Researcher: The target is a Pseudomonas biosynthetic protein of the Pnap_2097 family.

Target sequence: MHNVSLEQTYLAGMPNLAYTGLSENWLLKECGHQHWLALAALYDRPLPDFLDPQGRIAYAAFTLVKSQGLQLQAITENRSFRIETTLGRAGQTRHYSEQRLMLGQRCVAQISLMSTFVSRHTPGDNRSVAKACLKGAQPIEATLPVAMQALHALGKQLRKGDWLEHFEISRTASVPTPVFSFTPCPDVDFNGAEFLYFANFQALVERAEWSVLELRRPGLVRQREIHFHGNLNIGDSVHVHMRTAEAGQHSRHWCEIFRQSDGYKLADVFTEKTWPRECTRP

Starting minibinder: MKELYERMLEIAKENKDPDKIEELALKEIEKRKDELSEKDVRILKNAAEDGPGSKDPENFFSFLKQ

Here is the predicted structure of the unmutated complex.
Amino acid sequence: MHNVSLEQTYLAGMPNLAYTGLSENWLLKECGHQHWLALAALYDRPLPDFLDPQGRIAYAAFTLVKSQGLQLQAITENRSFRIETTLGRAGQTRHYSEQRLMLGQRCVAQISLMSTFVSRHTPGDNRSVAKACLKGAQPIEATLPVAMQALHALGKQLRKGDWLEHFEISRTASVPTPVFSFTPCPDVDFNGAEFLYFANFQALVERAEWSVLELRRPGLVRQREIHFHGNLNIGDSVHVHMRTAEAGQHSRHWCEIFRQSDGYKLADVFTEKTWPRECTRP
Amino acid sequence: MKELYERMLEIAKENKDPDKIEELALKEIEKRKDELSEKDVRILKNAAEDGPGSKDPENFFSFLKQ
Repeated sequence: MHNVSLEQTYLAGMPNLAYTGLSENWLLKECGHQHWLALAALYDRPLPDFLDPQGRIAYAAFTLVKSQGLQLQAITENRSFRIETTLGRAGQTRHYSEQRLMLGQRCVAQISLMSTFVSRHTPGDNRSVAKACLKGAQPIEATLPVAMQALHALGKQLRKGDWLEHFEISRTASVPTPVFSFTPCPDVDFNGAEFLYFANFQALVERAEWSVLELRRPGLVRQREIHFHGNLNIGDSVHVHMRTAEAGQHSRHWCEIFRQSDGYKLADVFTEKTWPRECTRP
Repeated sequence: MKELYERMLEIAKENKDPDKIEELALKEIEKRKDELSEKDVRILKNAAEDGPGSKDPENFFSFLKQ
């Protein structure tokens, strides 16, 4: 089993930081980039420049993001931190990576990513995206950790609405909130490969949460799980349907993100946050 | 192996639902498990799990033509 490892050190500055600490959105984007660089390393390439056997550009589309053990508030301005990445093949088109965010010897985030290679079959149309093998890739008997195999299989059930309980949330007993609508902006929300950036599904859920739960202060994200089912083109909008589940000082919610033009479900997102006790200033 | 290859392509071309393609492909592999090594069965199952949703299914099973 061939795996590659990368390590990158950072000094936290304003582009890395959000209101409560290290930006989760930045972290997801950076982990996705490290995954992409690790793909180049796995295939002995100087740059991540991939093609399918028909010569189309092949992109690594994320299908699963699992963030856990998040303590992003521990990273403040001018703190040094590093991201340790490992990546290996999970199938003919799939790759699996883990990133550990390290503050000294302390792990303050673990990010697991699953990607599949895709190509566009109609230029400029994200609805034409289909799974792609890499040119010259050999067949493989890949294995995943059992927990990741289960999450991969669950993604298929989530897409169909064929599940009852996950992430300590009951699909049927959870409490709905008002629908949140948003129109992604090309130069803000899409990436250089012309997809809605996978990390901005997290940002969309953050905006929905702030808007529909009428929060007065931000919570601290502890874990998040995103299952991706599709993407959209510029000019379309999304609807976010959030359902909540109460758990004392912890809150959990499940969001479904739908493409407005045809009602297609683009993602399922599960989130856990905590709220620190407010200190009364004398 | 050639028969299996042609059957896999037939399944992929006759069905549009990726989940149905995966189901049928896995059943074909199971039917032939006594003719195949355990390693070959695992490789084939991986291709059957990753291939559905492709518009070029030949790319996932071309190793069977050898």

All structures and binding effects discussed here are predictions, not measurements.

What happens in the first round, with leucine in place of the binder's Asn46, glutamate in place of Ser54 and methionine in place of Asn59?

Modeller: The variant scores below the start, which remains the template. The old side chains hydrogen-bond to the target's Gln92 backbone, Lys131 backbone and Gln54, respectively. All those bonds disappear, and leucine's new packing against target Glu141 and Ala142 apparently cannot compensate.

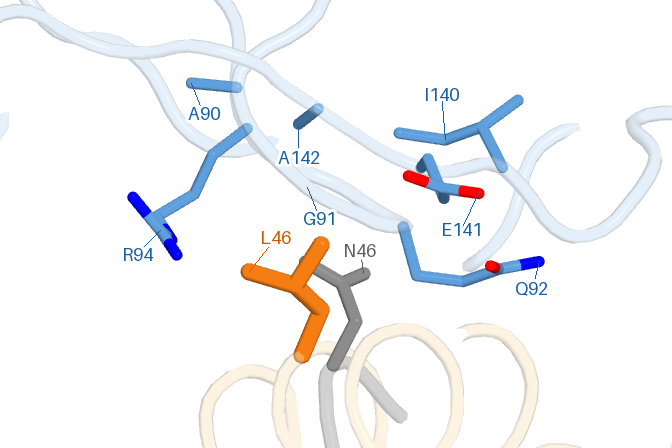
Leucine in place of Asn46 near Gln92, Glu141 and Ala142, with the old side chain gray, the new one orange and target residues blue. Here and below, any dashes link polar atoms that lie close in one sampled model; the discussion ignores those that don't recur across predictions.

Researcher: What about arginine in place of Ile43, lysine in place of Ala47 and leucine in place of Glu49?

Modeller: That design is far less likely to bind, by the model, and has no reliable placement. Ile43 normally rests against target Ile140 and Glu141, so losing hydrophobic packing may contribute.

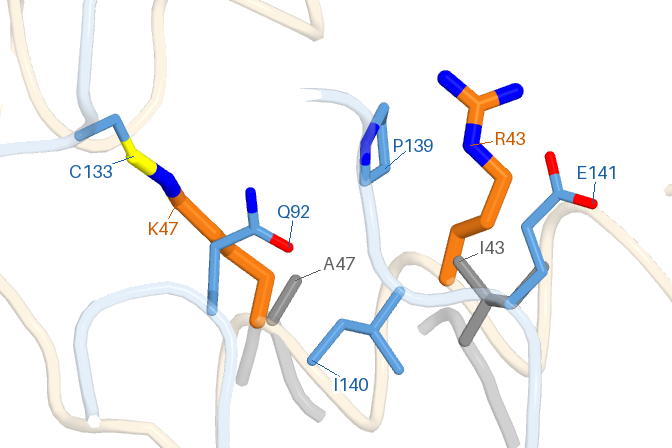
Arginine in place of Ile43 and lysine in place of Ala47, near target Gln92 and Ile140.

Researcher: And phenylalanine in place of Glu22, glutamate in place of Asp50 and tyrosine in place of Phe60?

Modeller: It scores about level with the template, which stays. Glutamate keeps Asp50's hydrogen bonds to the target backbone at Gln92 and Thr93, and tyrosine keeps Phe60's packing on Gln92, Thr93 and Cys133. Target Lys156 loses its salt bridge to Glu22 but pairs with binder Glu49, perhaps offsetting the loss.

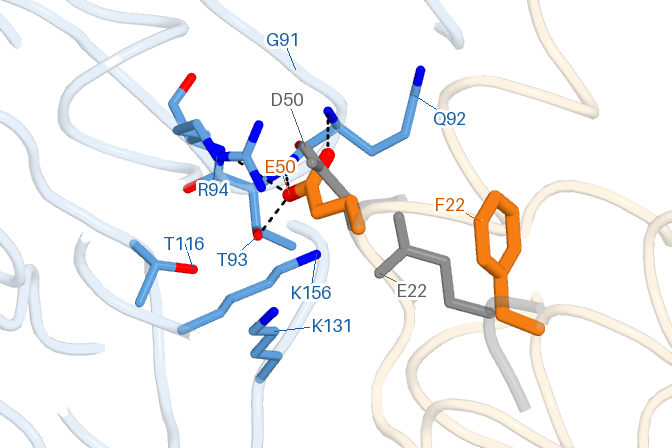
Glutamate in place of Asp50 and phenylalanine in place of Glu22, with target Thr93, Arg94 and Lys156.

Researcher: How about methionine in place of Asp50 and alanine in place of Phe60?

Modeller: The pair underperforms heavily in silico, leaving the binding geometry uncertain. Methionine cannot reproduce aspartate's hydrogen bonds or its salt bridge to target Arg94, and alanine lacks the aromatic surface. The previous round preserves both kinds of chemistry, which may explain the difference.

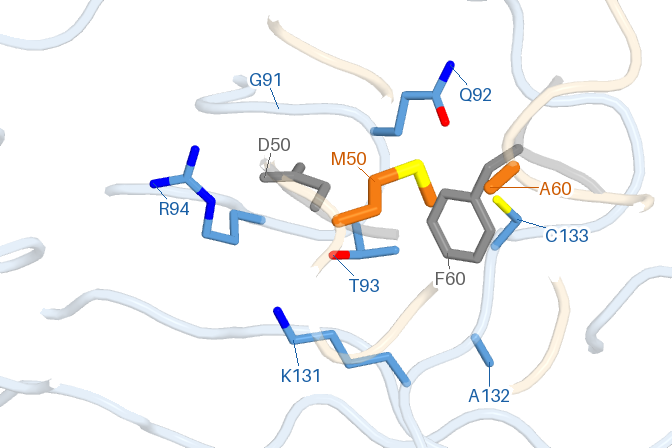
Methionine in place of Asp50 and alanine in place of Phe60, overlaid on the template's pose near target Arg94 and Cys133.

Researcher: Next is arginine in place of Lys39, lysine in place of Arg42 and phenylalanine in place of Ser54.

Modeller: This scores below the template, without a dependable pose. Both basic positions, originally against target Glu141, keep their charge but change shape, while phenylalanine cannot make serine's hydrogen bond to the target's Lys131 backbone. Any of these could matter.

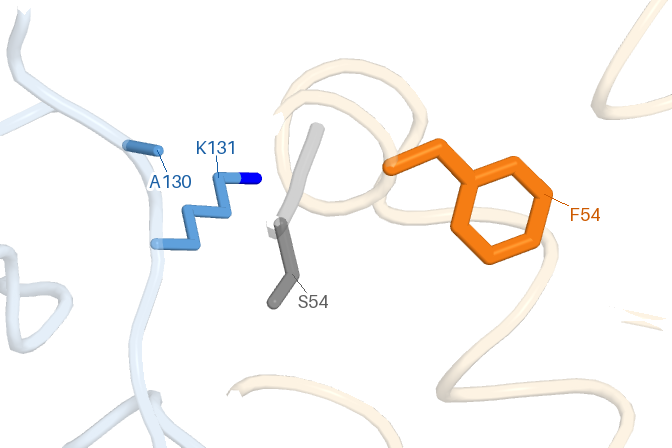
Phenylalanine in place of Ser54, near target Ala130 and Lys131.

Researcher: What of proline in place of Arg42 and leucine in place of Phe60?

Modeller: Binding is less likely, by the model, and the new contacts are unclear. Proline gives up the charge that pairs with target Glu141 and may distort the binder's third helix. Leucine offers less packing surface than the ring.

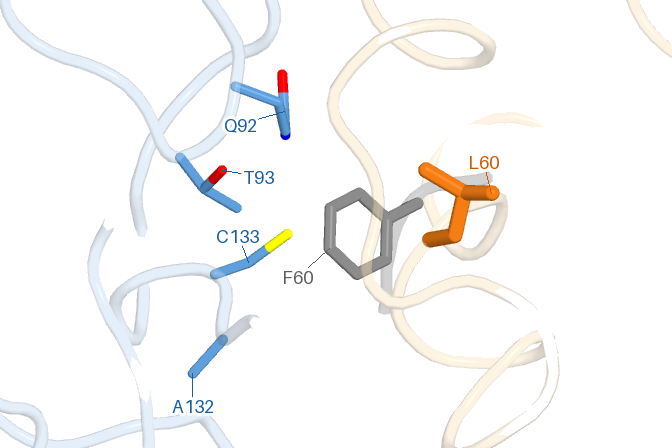
Leucine in place of Phe60, near target Thr93 and Cys133.

Researcher: And arginine in place of Ile43, leucine in place of Asn46 and leucine in place of Phe63?

Modeller: They underperform in silico, with no trustworthy pose. Plausible costs are Asn46's hydrogen bond and the hydrophobic packing of Ile43 and Phe63 along the target loop from Pro139 to Glu141.

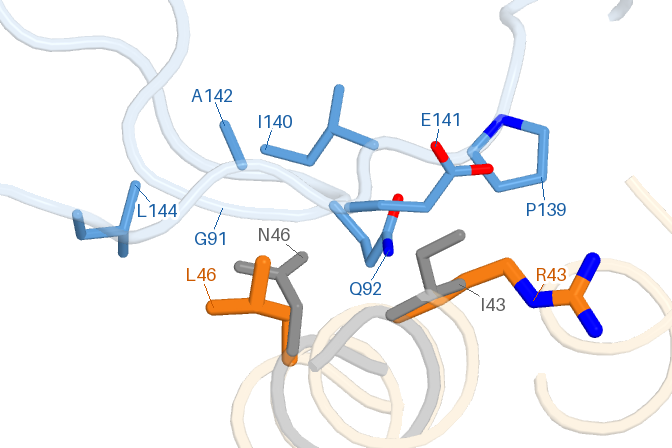
Leucine in place of Asn46 and arginine in place of Ile43, near target Gln92 and Glu141.

Researcher: What follows from glycine in place of Pro52, tyrosine in place of Gly53 and tyrosine in place of Lys55?

Modeller: The result scores below the template and cannot be placed with confidence. The original loop hydrogen-bonds to target Lys131 through its backbone and lays Lys55 against target His121. Replacing its proline and glycine may change its shape.

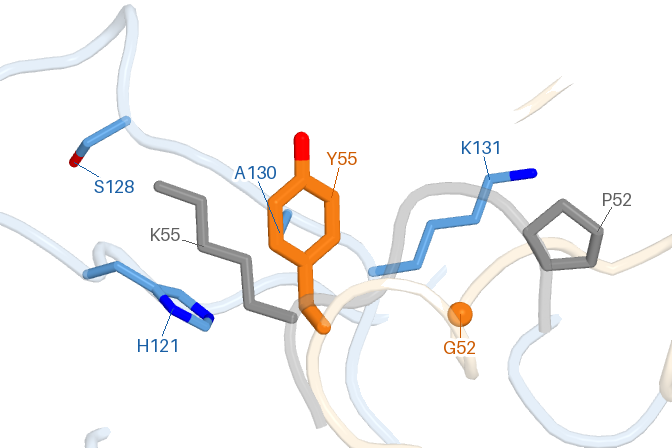
Tyrosine in place of Lys55 and glycine in place of Pro52, near target His121 and Lys131.

Researcher: How about lysine in place of Leu24, methionine in place of Ala25 and alanine in place of Leu44?

Modeller: This design outperforms the template in silico and replaces it. None of these positions steadily touches the target before or after, and binder Arg42 loses its packing on target Glu141, so the contacts don't explain the gain.

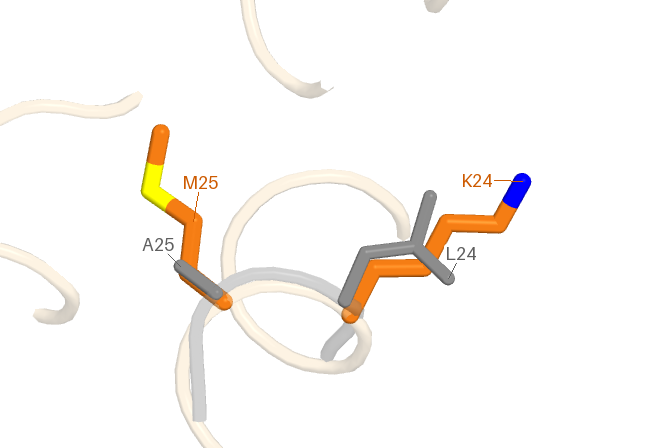
Lysine in place of Leu24 and methionine in place of Ala25, with no target residue close enough to draw.

Researcher: Then lysine in place of Glu35 and valine in place of Gly51?

Modeller: Together they score above the template and are carried forward. Position 35 still has no steady contact, while valine now grazes target Gln92. Binder Tyr5 and Ala47 gain packing on target Pro139, and binder Asn46 trades its bond to the target's Gln92 backbone for one to Ile140. The benefit may come from this resettling.

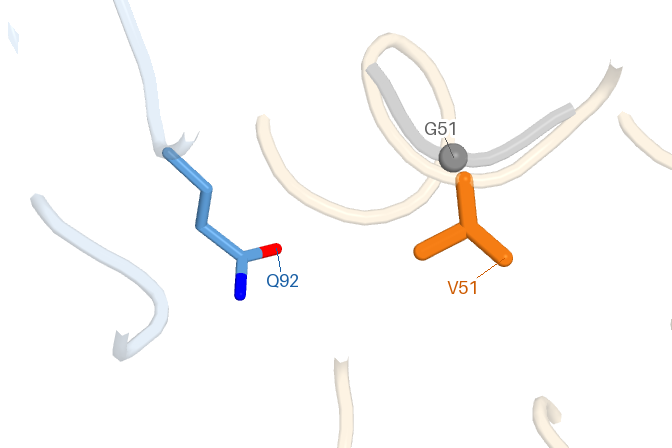
Valine in place of Gly51, beside target Gln92.

Researcher: What about valine in place of Lys20, glutamate in place of Lys27 and tyrosine in place of Ala47?

Modeller: This variant is more likely to bind, by the model, and becomes the template. Tyrosine keeps alanine's contact with target Pro139 and also lies against Gln92. Positions 20 and 27 have no steady target contact either way, so the larger ring is a plausible cause, though its effect isn't isolated.

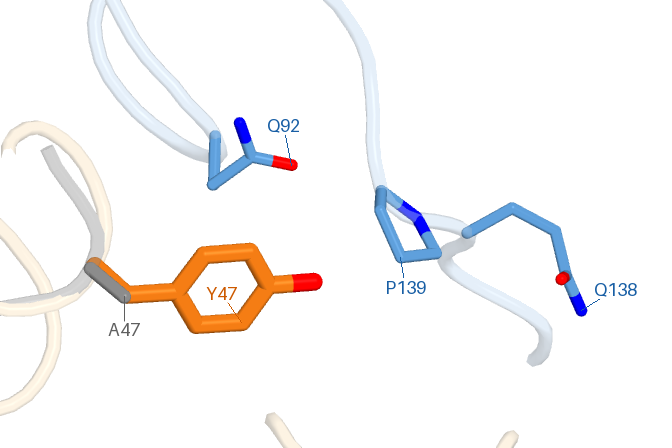
Tyrosine in place of Ala47, near target Gln92, Gln138 and Pro139.

Researcher: And lysine in place of Arg42, serine in place of Asn46 and aspartate in place of Lys55?

Modeller: That scores far below the template. Lysine preserves the salt bridge to target Glu141. However, Asn46 by now hydrogen-bonds to target Arg94 and the Ala142 backbone, and serine, perhaps too short to span them, bonds to Gln92 instead. Aspartate still touches target His121 but loses Ala130.

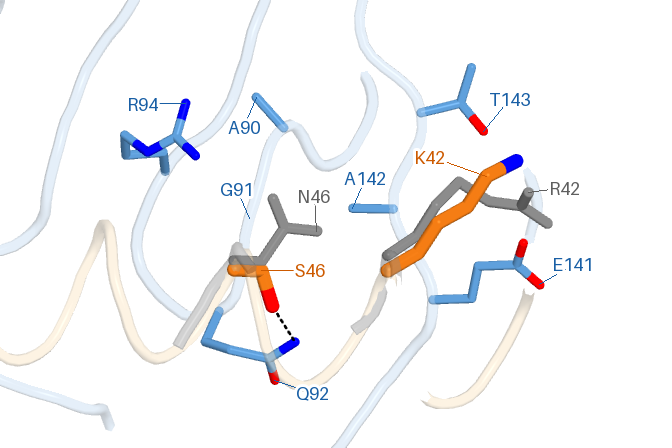
Serine in place of Asn46 and lysine in place of Arg42, near target Arg94, Glu141 and Ala142.

Researcher: Next is leucine in place of Ile43, glutamate in place of Asp50 and aspartate in place of Ser54.

Modeller: It underperforms by a wide margin in silico, and no reliable pose emerges. Glutamate at 50 is tolerated in the third round, though in different company. The cost may therefore lie in altered packing on target Pro139 to Glu141, in losing serine's fit against target Lys131, or in the combination.

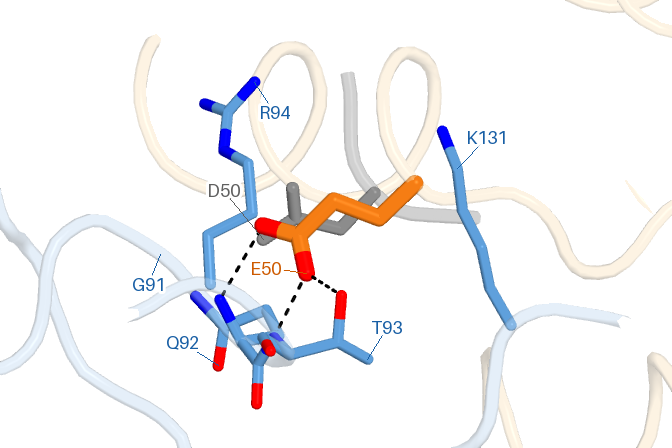
Glutamate in place of Asp50, near target Gln92, Thr93 and Arg94.

Researcher: What of leucine in place of Glu49, threonine in place of Asp56 and serine in place of Phe63?

Modeller: By the model, binding becomes far less likely. Leucine retains packing on target Arg94 and His152 but loses glutamate's hydrogen bond to His152 and salt bridge to Lys156. Threonine drops the salt bridge to target Arg56. Target Pro139 loses the Phe63 ring, along with packing from binder Tyr5 and Tyr47. These losses probably add up.

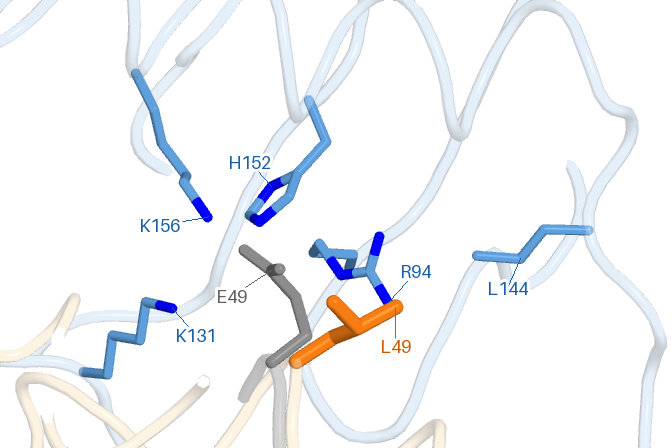
Leucine in place of Glu49, near target Arg94, His152 and Lys156.

Researcher: And arginine in place of Lys39 with threonine in place of Asp56?

Modeller: The pair scores below the template. Arginine keeps the packing on target Glu141 and adds a salt bridge, but neutral threonine only brushes target Arg56, and binder Tyr5 leaves target Pro139. This suggests the acid at 56 is useful, although arginine could also carry a cost.

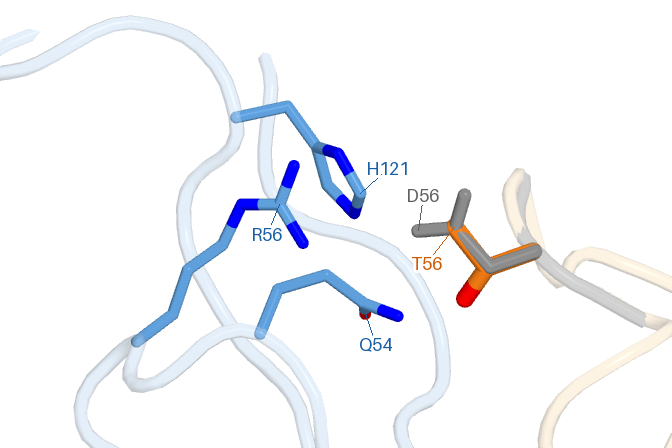
Threonine in place of Asp56, near target Gln54, Arg56 and His121.

Researcher: How about glutamate in place of Ser54, histidine in place of Asn59 and leucine in place of Phe60?

Modeller: They underperform severely in silico, with no dependable placement. The template's residues respectively touch target Lys131, hydrogen-bond to Gln54, and cover Thr93, Ala132 and Cys133. Disturbing all these sites may loosen the binder's loop and fourth helix.

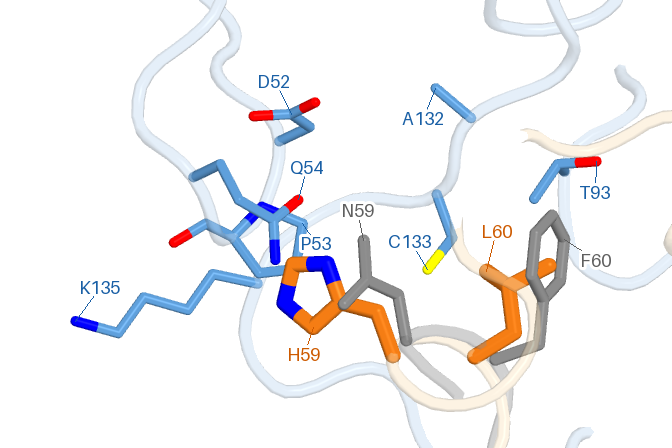
Histidine in place of Asn59 and leucine in place of Phe60, overlaid on the template's pose near target Gln54 and Cys133.

Researcher: Which design comes out best?

Modeller: The template from the eleventh round, which scores far above the start and has a confidently predicted interface. Its mutations give it Val20, Lys24, Met25, Glu27, Lys35, Ala44, Tyr47 and Val51.

Final sequence: MKELYERMLEIAKENKDPDVIEEKMLEEIEKRKDKLSEKDVRIAKNYAEDVPGSKDPENFFSFLKQ

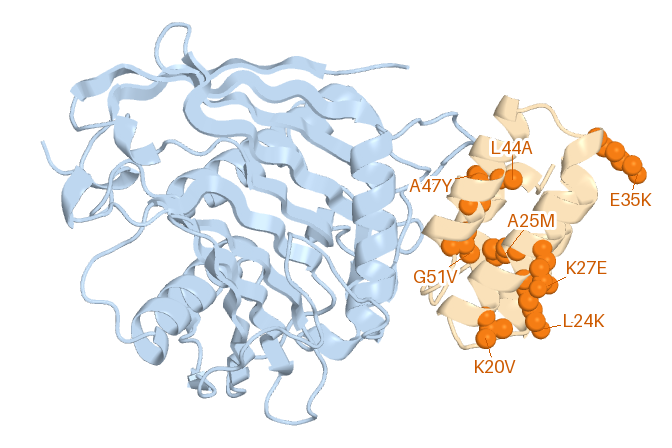
The final complex, with the target pale blue, the binder pale orange and side chains that differ from the start as orange spheres.

Researcher: So what does this target want from a binder?

Modeller: The predictions favor acids facing its basic residues. Binder Asp50 pairs with target Arg94 and bonds to the neighbouring backbone, Asp56 meets target Arg56, Glu22 and Glu49 meet target Lys156, and Asp19 meets target Arg159 and Lys160. Conversely, target Glu141 takes the binder's basic Lys39 and Arg42.

They also favor hydrophobic and aromatic packing, with binder Tyr5, Ile43, Tyr47 and Phe63 around target Pro139, and a ring at 60 against target Thr93 and Cys133. Binder Asn46 and Asn59 supply hydrogen-bonding amides, while its compact Pro52, Gly53 and Ser54 loop fits target Lys131.

Because mutations come in groups, individual blame is uncertain. Still, the predictions disfavor designs that remove the acids at 49, 50 or 56, lose the rings at 60 or 63, or replace Ile43, either asparagine or those loop residues. Every predicted gain leaves these side chains in place and changes positions at the edge of the interface or away from it.